Substitutions in an antibody Fv against a Nudix hydrolase domain-containing protein

The Fv covered a mixed polar and hydrophobic surface of its target, a Nudix hydrolase domain-containing protein. The site took in one face of a helix, a strand rich in charged side chains, and a second strand running into a glycine-rich loop. All structures and outcomes described here were computed, not measured.

Target sequence: MSIRIRVCAFLSRDDEVLLVKHEKESREYWLLPGGGVEQGEDLHQAIIRELKEETSLDVKPRQLLFVGESISPEDRHVLHVCFKCDQIGGDLKVHKDERLKDALFFDKSELAKLTIYPNITSNLIEFLTDENKTKNAEYLGNLWH

Starting Fv: VH: EVQLVESGGGLVQPGGSLRLSCAASGFTVSSYLMSWVRQAPGKGLEWVSVIAIDGRTHYADSVKGRFTISRHNSKNTLYLQMNSLRAEDTAVYYCARFTDIDSVWGQGTTVTVSS VL: DIVMTQSPSFLSASVGDRVTITCRASQGIYTWLAWYQQKPGKAPKLLIYAANMLASGVPSRFSGSGSGTEFTLTISSLQPEDFATYYCQQNYDYPSATFGQGTKLEIK

A model of the two together, with the target as the first chain:
Amino acid sequence: MSIRIRVCAFLSRDDEVLLVKHEKESREYWLLPGGGVEQGEDLHQAIIRELKEETSLDVKPRQLLFVGESISPEDRHVLHVCFKCDQIGGDLKVHKDERLKDALFFDKSELAKLTIYPNITSNLIEFLTDENKTKNAEYLGNLWH
Amino acid sequence: EVQLVESGGGLVQPGGSLRLSCAASGFTVSSYLMSWVRQAPGKGLEWVSVIAIDGRTHYADSVKGRFTISRHNSKNTLYLQMNSLRAEDTAVYYCARFTDIDSVWGQGTTVTVSS
Amino acid sequence: DIVMTQSPSFLSASVGDRVTITCRASQGIYTWLAWYQQKPGKAPKLLIYAANMLASGVPSRFSGSGSGTEFTLTISSLQPEDFATYYCQQNYDYPSATFGQGTKLEIK
């Protein structure tokens, strides 16, 4: 049908990254917080809105970290756009609903044990361990699978 | 209700020192980026200093080396230690909490540096 | 530091007028620009964030536009309570946040 644009935030603190837990069709997985861009907002505004809605955090988007896609055989096409973010306020409080179940910070050893969508576990670990990897955005291609 | 209340202003001689306090209620100071902004009589707003959530501090060039921002978490209070004061530091000093969509300001406290 | 320059510095207008205030940044700041209103003896009040987003409780006669280096605050039909000083603020160069010099809007 149409290509969805999903923005997401890489927000790190104390060598940990914030992830949110989703449940869909009895499957649970972790992903970077974020969501769909709405009519009339730019990508930064969408990140600010989504982080506030999902996690109660006030964030400042910084540089672009990556662009990637999820292109499925079954007509699902999502353009993922990820920004590095800094927390500028708030205390983490997840706003649970039918889909959003939890939000937590994870270190690199914990990330390796999670089911993360899309397949960006290695990228997240690199961003946490090497600040130079956060300075030049990369196109990651199709992350479906 | 979110509120900021400054105190500690007054008259001080050039070269003197003064510590400003900013008491916060309705939110936790250490959970937010917190700022000091000043306004000299009849002049515009001038950003002075900020303390980030992780405790790192930054200063305007005009006050660097003389002013120190800090916070006391159990008292939920922001401070500005002002040393080596000059006549040009005369201003109303505001503490402020800025997010991208909101700002909270105190009423201000007046510092006058004069012989 | 990013220098913010407002024009005009001073403006005289009548109730009902359309008023425009301009702010220029010394470098690109995308849409990271806020507008504040300040009345004598009072702390500033946020009007516009992210260049064009109305803050909570702000009347729709206020609007903002621009990106990059040039920004505009517009009041579509000036009301008596709008006579104040207006400031732009960049918040692109986090953690610093510099202000323009201000525009004083007075009753004609």
């Amino acid at each position: 049908m149409s290509i969805r644009i999903r923005v997401c935030a890489f927000l790190s603190r104390d060598d940990e990254v914030l992830l949110v837990k989703h449940e869909k069709e009895s499957r649970e997985y972790w992903l970077l917080p974020g969501g769909g861009v709405e009519q009339g907002e730019d990508l930064h505004q969408a990140i600010i809105r989504e982080l506030k809605e999902e996690t109660s955090l006030d964030v400042k988007p910084r540089q672009l970290l990556f662009v990637g896609e999820s292109i499925s055989p079954e007509d699902r096409h999502v353009l993922h756009v990820c920004f590095k973010c800094d927390q500028i306020g708030g205390d983490l409080k997840v706003h649970k609903d039918e889909r959003l179940k939890d939000a937590l910070f994870f270190d690199k050893s914990e990330l390796a044990k999670l089911t993360i969508y899309p397949n960006i576990t290695s990228n997240l670990i690199e961003f946490l361990t090497d600040e130079n990897k956060t300075k030049n955005a990369e196109y990651l291609g199709n992350l479906w699978h | 209700e979110v509120q900021l209340v400054e105190s500690g202003g007054g008259l001080v001689q050039p070269g003197g020192s003064l510590r400003l306090s900013c008491a916060a209620s309705g939110f936790t100071v250490s959970s937010y980026l917190m700022s000091w902004v000043r306004q000299a009589p009849g002049k515009g707003l001038e950003w002075v200093s900020v303390i980030a959530i992780d405790g790192r501090t930054h200063y305007a060039d005009s006050v660097k080396g003389r002013f120190t921002i800090s916070r006391h978490n159990s008292k939920n209070t922001l401070y500005l230690q002002m040393n080596s004061l000059r006549a040009e530091d005369t201003a109303v000093y505001y503490c402020a909490r800025f997010t991208d969509i909101d700002s909270v300001w105190g009423q201000g406290t007046t510092v006058t540096v004069s012989s | 530091d990013i220098v913010m320059t407002q024009s005009p510095s001073f403006l005289s207008a009548s109730v009902g007028d359309r008023v425009t205030i301009t702010c220029r940044a010394s470098q690109g700041i995308y849409t990271w620009l806020a507008w504040y209103q300040q009345k004598p003896g009072k702390a500033p009040k946020l009007l516009i964030y992210a260049a064009n987003m109305l803050a909570s409780g702000v009347p729709s006669r206020f609007s903002g536009s621009g990106s990059g280096t040039e920004f505009t605050l517009t009041i579509s039909s000036l009301q008596p309570e709008d006579f104040a000083t207006y400031y732009c603020q960049q918040n692109y160069d986090y953690p610093s946040a510099t202000f323009g010099q201000g525009t004083k809007l007075e009753i004609k």

Binder residues carry H: or L: for the heavy or light chain, and target residues have no prefix. Numbering runs sequentially along each chain.

In the starting model, the first running best, H:Ser31 and H:Leu33 formed backbone-to-backbone hydrogen bonds with Gly90 and Ile88, while H:Tyr32 lay over Gly89 and Gly90. CDR-H3 reached Asp58 and Ile48. The light chain spanned the helix and the charged strand, with L:Trp32 against His44, Ile48, Lys60 and Pro61.

1. Modeling suggested that, upon H:S31G + H:I101L + L:Y94R, the binder lost much of its affinity. H:Ser31 had hydrogen-bonded to Asp91, H:Ile101 had grazed Ile48, and L:Tyr94 had rested against Lys60, Arg62, Asp86 and Ile88. The candidate could not be placed reliably, so its contacts were unknown. Losing the serine hydroxyl and bringing arginine near two basic residues were both plausible costs.

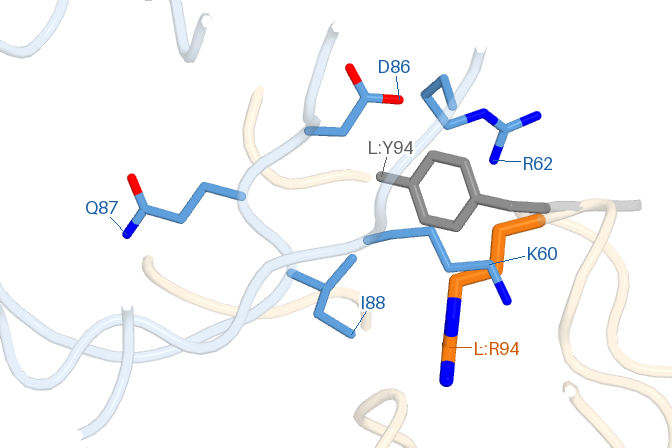
L:Y94R laid onto the earlier pose near Lys60, Arg62, Asp86 and Ile88, with the old side chain gray, the new one orange and target residues blue. The close-ups each come from a single predicted structure, whose polar contacts are dashed; the description keeps to bonds found in a majority of the models.

2. In silico, H:D100G + L:T31V + L:Y94G lowered affinity sharply, and no trustworthy complex emerged. The glycines removed side chains that had covered Ile48 and the patch around Lys60, while valine lacked the hydroxyl that L:Thr31 could offer Asp42. Any of these losses might have mattered.

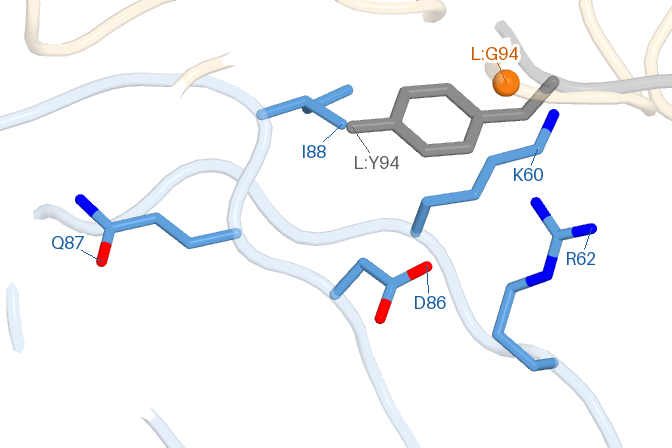
L:Y94G laid onto the earlier pose beside Lys60, Arg62, Asp86 and Ile88.

3. With H:L33W + H:T99L + L:Y94E in place, predicted engagement was far worse than for the running best. H:Leu33 had leaned on Ile88, H:Thr99 on Asp58, and L:Tyr94 across both strands. The new orientation was uncertain, but tryptophan may have crowded the backbone pairing at Ile88, and leucine may have been a poor neighbour for charged Asp58.

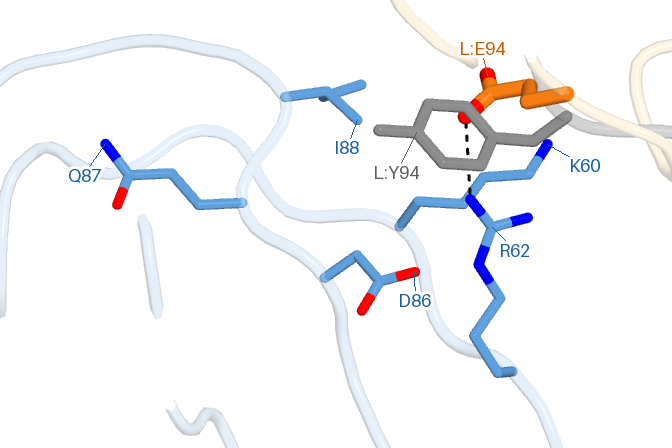
L:Y94E with Lys60, Arg62, Asp86 and Ile88.

4. Taken together, H:S31T + H:I53H + L:M53Q appeared to disfavor binding strongly in the model, which found no convincing arrangement. Threonine added a branch beside the bonds to Gly90 and Asp91. More polar side chains replaced H:Ile53 on Gln87 and Ile88 and L:Met53 on Gln45, possibly weakening that packing.

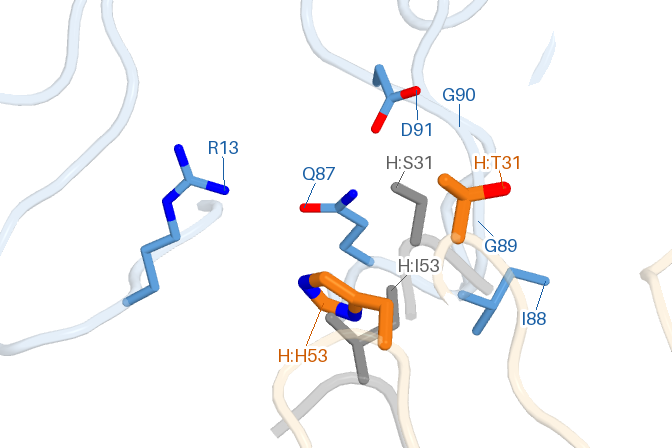
H:S31T + H:I53H along the target segment from Gln87 to Asp91.

5. Modeling indicated a large loss of affinity upon H:S31R + H:I53G, with no dependable geometry to inspect. Arginine could in principle pair with Asp91, but may have been too bulky where the backbones met. Glycine also removed the side chain that had covered Gln87 and Ile88.

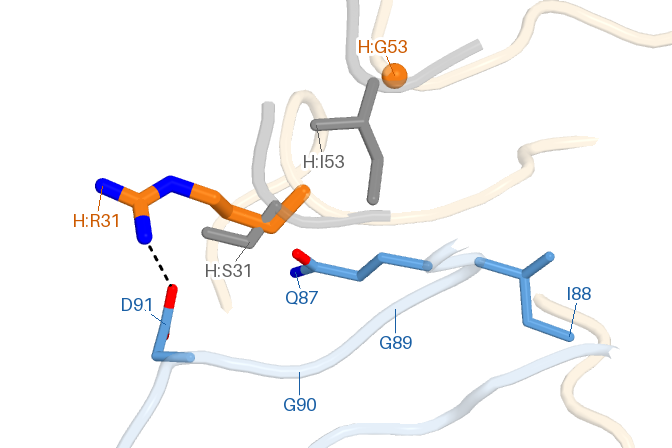
H:S31R + H:I53G near Gln87, Ile88, Gly90 and Asp91.

6. In silico, H:S31E + H:L33F + L:Y94M reduced affinity greatly and left the binding mode unresolved. Glutamate probably faced repulsion from Asp91, phenylalanine needed more room at Ile88, and methionine gave up the ring that had lain against Lys60 and Arg62. The starting design remained the running best.

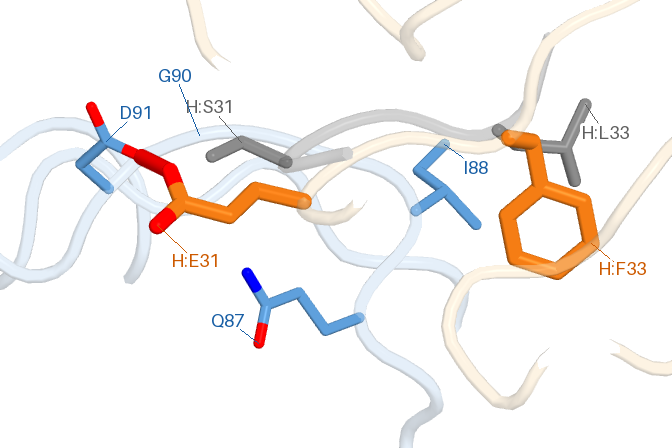
H:S31E + H:L33F beside Ile88, Gly90 and Asp91.

7. With H:I53L + L:A50Y in place, the target was predicted to be engaged better, and this candidate became the running best. H:Leu53 kept the packing on Gln87 and Ile88. Where L:Ala50 had touched only Gln45, tyrosine also lay against Asp42 and His44 and hydrogen-bonded to both. L:Thr31 lost its bond to Asp42, and L:Met53 came off Gln45. Wider coverage of the helix may have outweighed those losses, although neither substitution was tested alone.

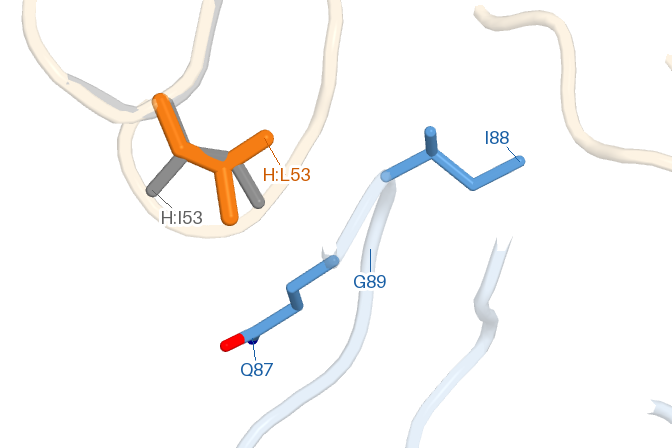
H:I53L with Gln87, Ile88 and Gly89.

8. As a set, H:Y32F + H:T99S + H:D100N appeared to disfavor binding in the model and was dropped. H:Phe32 still covered Gly89 and Gly90, and H:Asn100 kept Ile48 while adding a hydrogen bond to the Val59 backbone. H:Ser99, however, only brushed Asp58 and Ile88. Looser packing at Asp58 could have been responsible, as could losing the tyrosine hydroxyl or the aspartate charge.

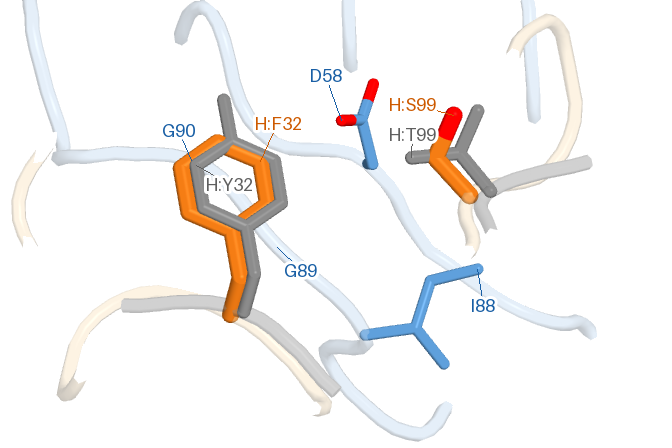
H:Y32F + H:T99S near Asp58, Ile88, Gly89 and Gly90.

9. Modeling suggested that, upon H:L53I + L:Y50A + L:N91L, the binder lost affinity. H:Ile53 held the same partners, but L:Ala50 traded the tyrosine's contacts for a backbone hydrogen bond to Gln45. L:Leu91 kept its backbone bond to Lys60 and lost the asparagine's additional one. New contacts from L:Tyr30 to His44, and from L:Asn52 and L:Met53 to Gln45, apparently did not compensate. The two reversions obscured the effect of L:Leu91 itself.

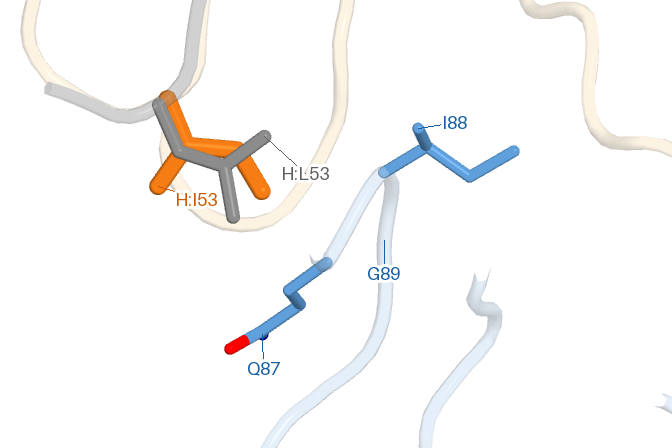
H:L53I with Gln87, Ile88 and Gly89.

10. In silico, H:S31N + H:L33R + L:N91L cut affinity severely, giving no credible placement. Along with the change at Lys60, both residues that paired with the target backbone had grown. A long, charged arginine seemed particularly ill suited to hydrophobic Ile88.

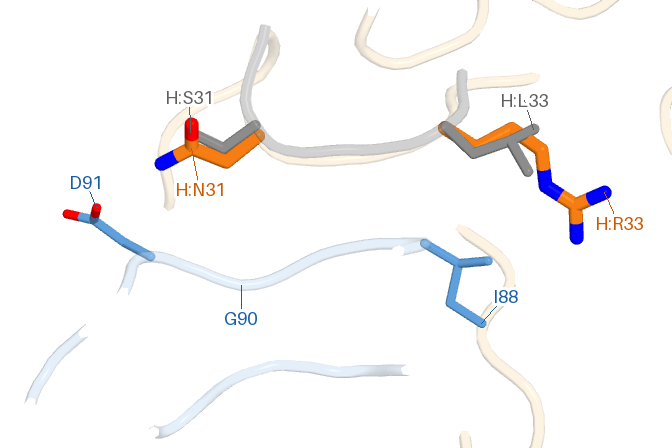
H:S31N + H:L33R beside Ile88, Gly90 and Asp91.

11. With L:W32F + L:N91L in place, computed engagement surpassed that of the running best, and both were kept. Tryptophan had lain on Ile48, Lys60 and Pro61, whereas the smaller ring met His44, Ile48 and Pro61. L:Leu91 again retained only the backbone bond to Lys60. H:Tyr32 gained a hydrogen bond to Asp58, L:Tyr30 reached His44, and L:Tyr50 exchanged its bonds to Asp42 and His44 for packing on Ile48. A better nonpolar fit along the helix may have repaid the lost hydrogen bonds.

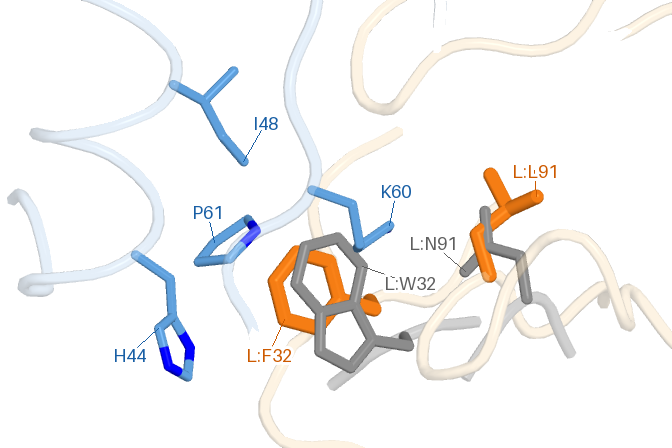
L:W32F + L:N91L with His44, Ile48, Lys60 and Pro61.

12. Taken together, L:Y50A + L:M53F + L:A97P appeared to favor binding in the model, giving a new running best. L:Ala50 replaced packing on Gln45 and Ile48 with a backbone hydrogen bond to Gln45. L:Phe53 settled on Gln45, where methionine had no longer made stable contact, so one ring perhaps stood in for the other. L:Thr31 also bonded to Gln45, H:Leu53 reached Gly89, and H:Asp100 packed against Lys60. The bonds from H:Tyr32 to Asp58 and from the L:Tyr94 backbone to Arg62 disappeared. Neither L:Ala97 nor L:Pro97 touched the target consistently, so any effect there was presumably indirect.

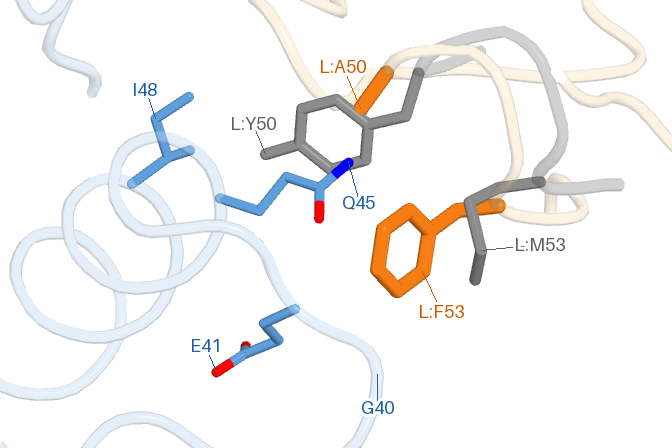
L:Y50A + L:M53F near Gly40, Glu41, Gln45 and Ile48.

13. Modeling suggested that, upon H:Y32T + H:D100S + L:T31V, affinity fell steeply, and the complex was poorly defined. The candidate gave up the ring over Gly89 and Gly90, the carboxylate that formed a salt bridge with Lys60, and the threonine bonded to Asp42 and Gln45. Each was a plausible cause.

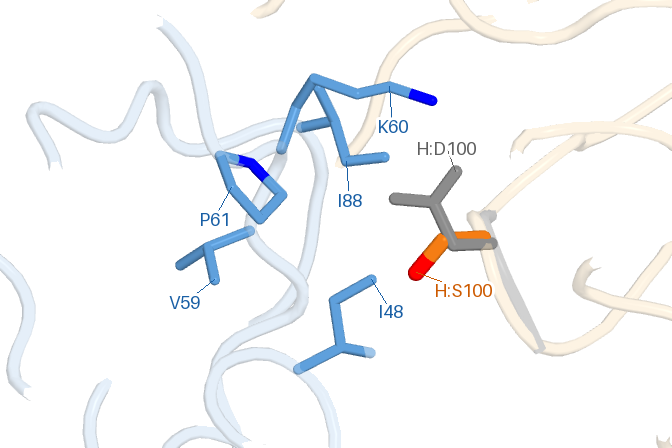
H:D100S laid onto the earlier pose near Ile48, Val59 and Lys60.

14. In silico, L:N52Q + L:Y94E + L:P95Y raised affinity, and all three were kept. The longer L:Gln52 preserved the hydrogen bond to Gln45 and added one to the Gly40 backbone. L:Glu94 lost the tyrosine's contacts with Asp86, but still lay against Lys60 and Ile88 and formed a salt bridge with Arg62. L:Tyr95 only skimmed Arg62, while proline had made no lasting contact. An acid plausibly suited this basic patch, suggesting that candidate 3 had suffered from its other substitutions or its different background.

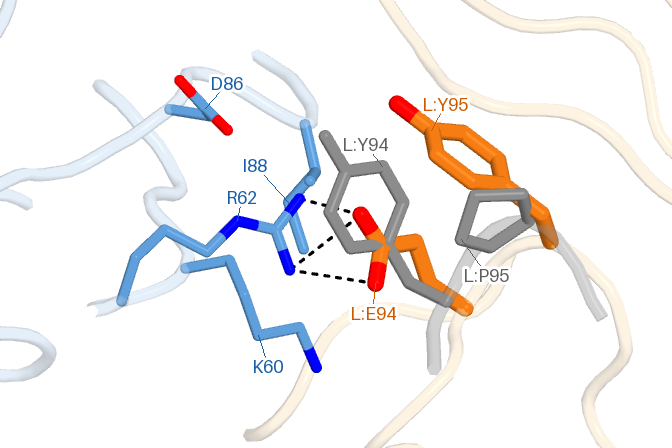
L:Y94E + L:P95Y with Lys60, Arg62, Asp86 and Ile88.

Candidate 14 was the best overall, with a confidently modelled interface and far better predicted binding than the start. It carried H:I53L + L:W32F + L:N52Q + L:M53F + L:N91L + L:Y94E + L:P95Y + L:A97P.

Final Fv: VH: EVQLVESGGGLVQPGGSLRLSCAASGFTVSSYLMSWVRQAPGKGLEWVSVIALDGRTHYADSVKGRFTISRHNSKNTLYLQMNSLRAEDTAVYYCARFTDIDSVWGQGTTVTVSS VL: DIVMTQSPSFLSASVGDRVTITCRASQGIYTFLAWYQQKPGKAPKLLIYAAQFLASGVPSRFSGSGSGTEFTLTISSLQPEDFATYYCQQLYDEYSPTFGQGTKLEIK

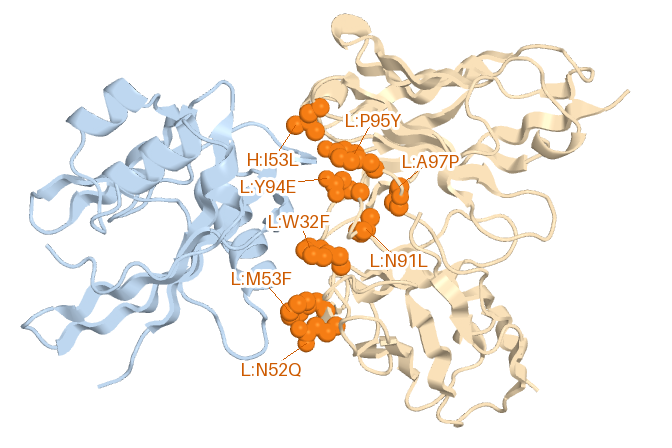
The whole final complex, with the target pale blue, the binder pale orange and side chains that differ from the start as orange spheres.

On the heavy chain, the predictions favored preserving the backbone pairing with Ile88 and Gly90 through a small polar H:Ser31, an aromatic H:Tyr32 and an aliphatic H:Leu33. They also favored aliphatic H:Leu53 over Ile88, H:Thr99 against Asp58 and acidic H:Asp100 at Lys60.

On the light chain, they favored hydrogen-bonding L:Thr31 and L:Gln52 around Gln45, and phenyl rings at L:Phe32 and L:Phe53 against the helix, the latter paired with small L:Ala50. Facing the basic strand, L:Leu91 could reach Lys60 through its backbone alone, while L:Glu94 supplied an acid for Arg62.

The changes to avoid were enlarging H:Ser31 or H:Leu33, neutralizing H:Asp100, removing the L:Thr31 hydroxyl and cutting contact residues back to glycine. Because substitutions always came in groups, these predicted preferences were firmer for the combinations than for any single position.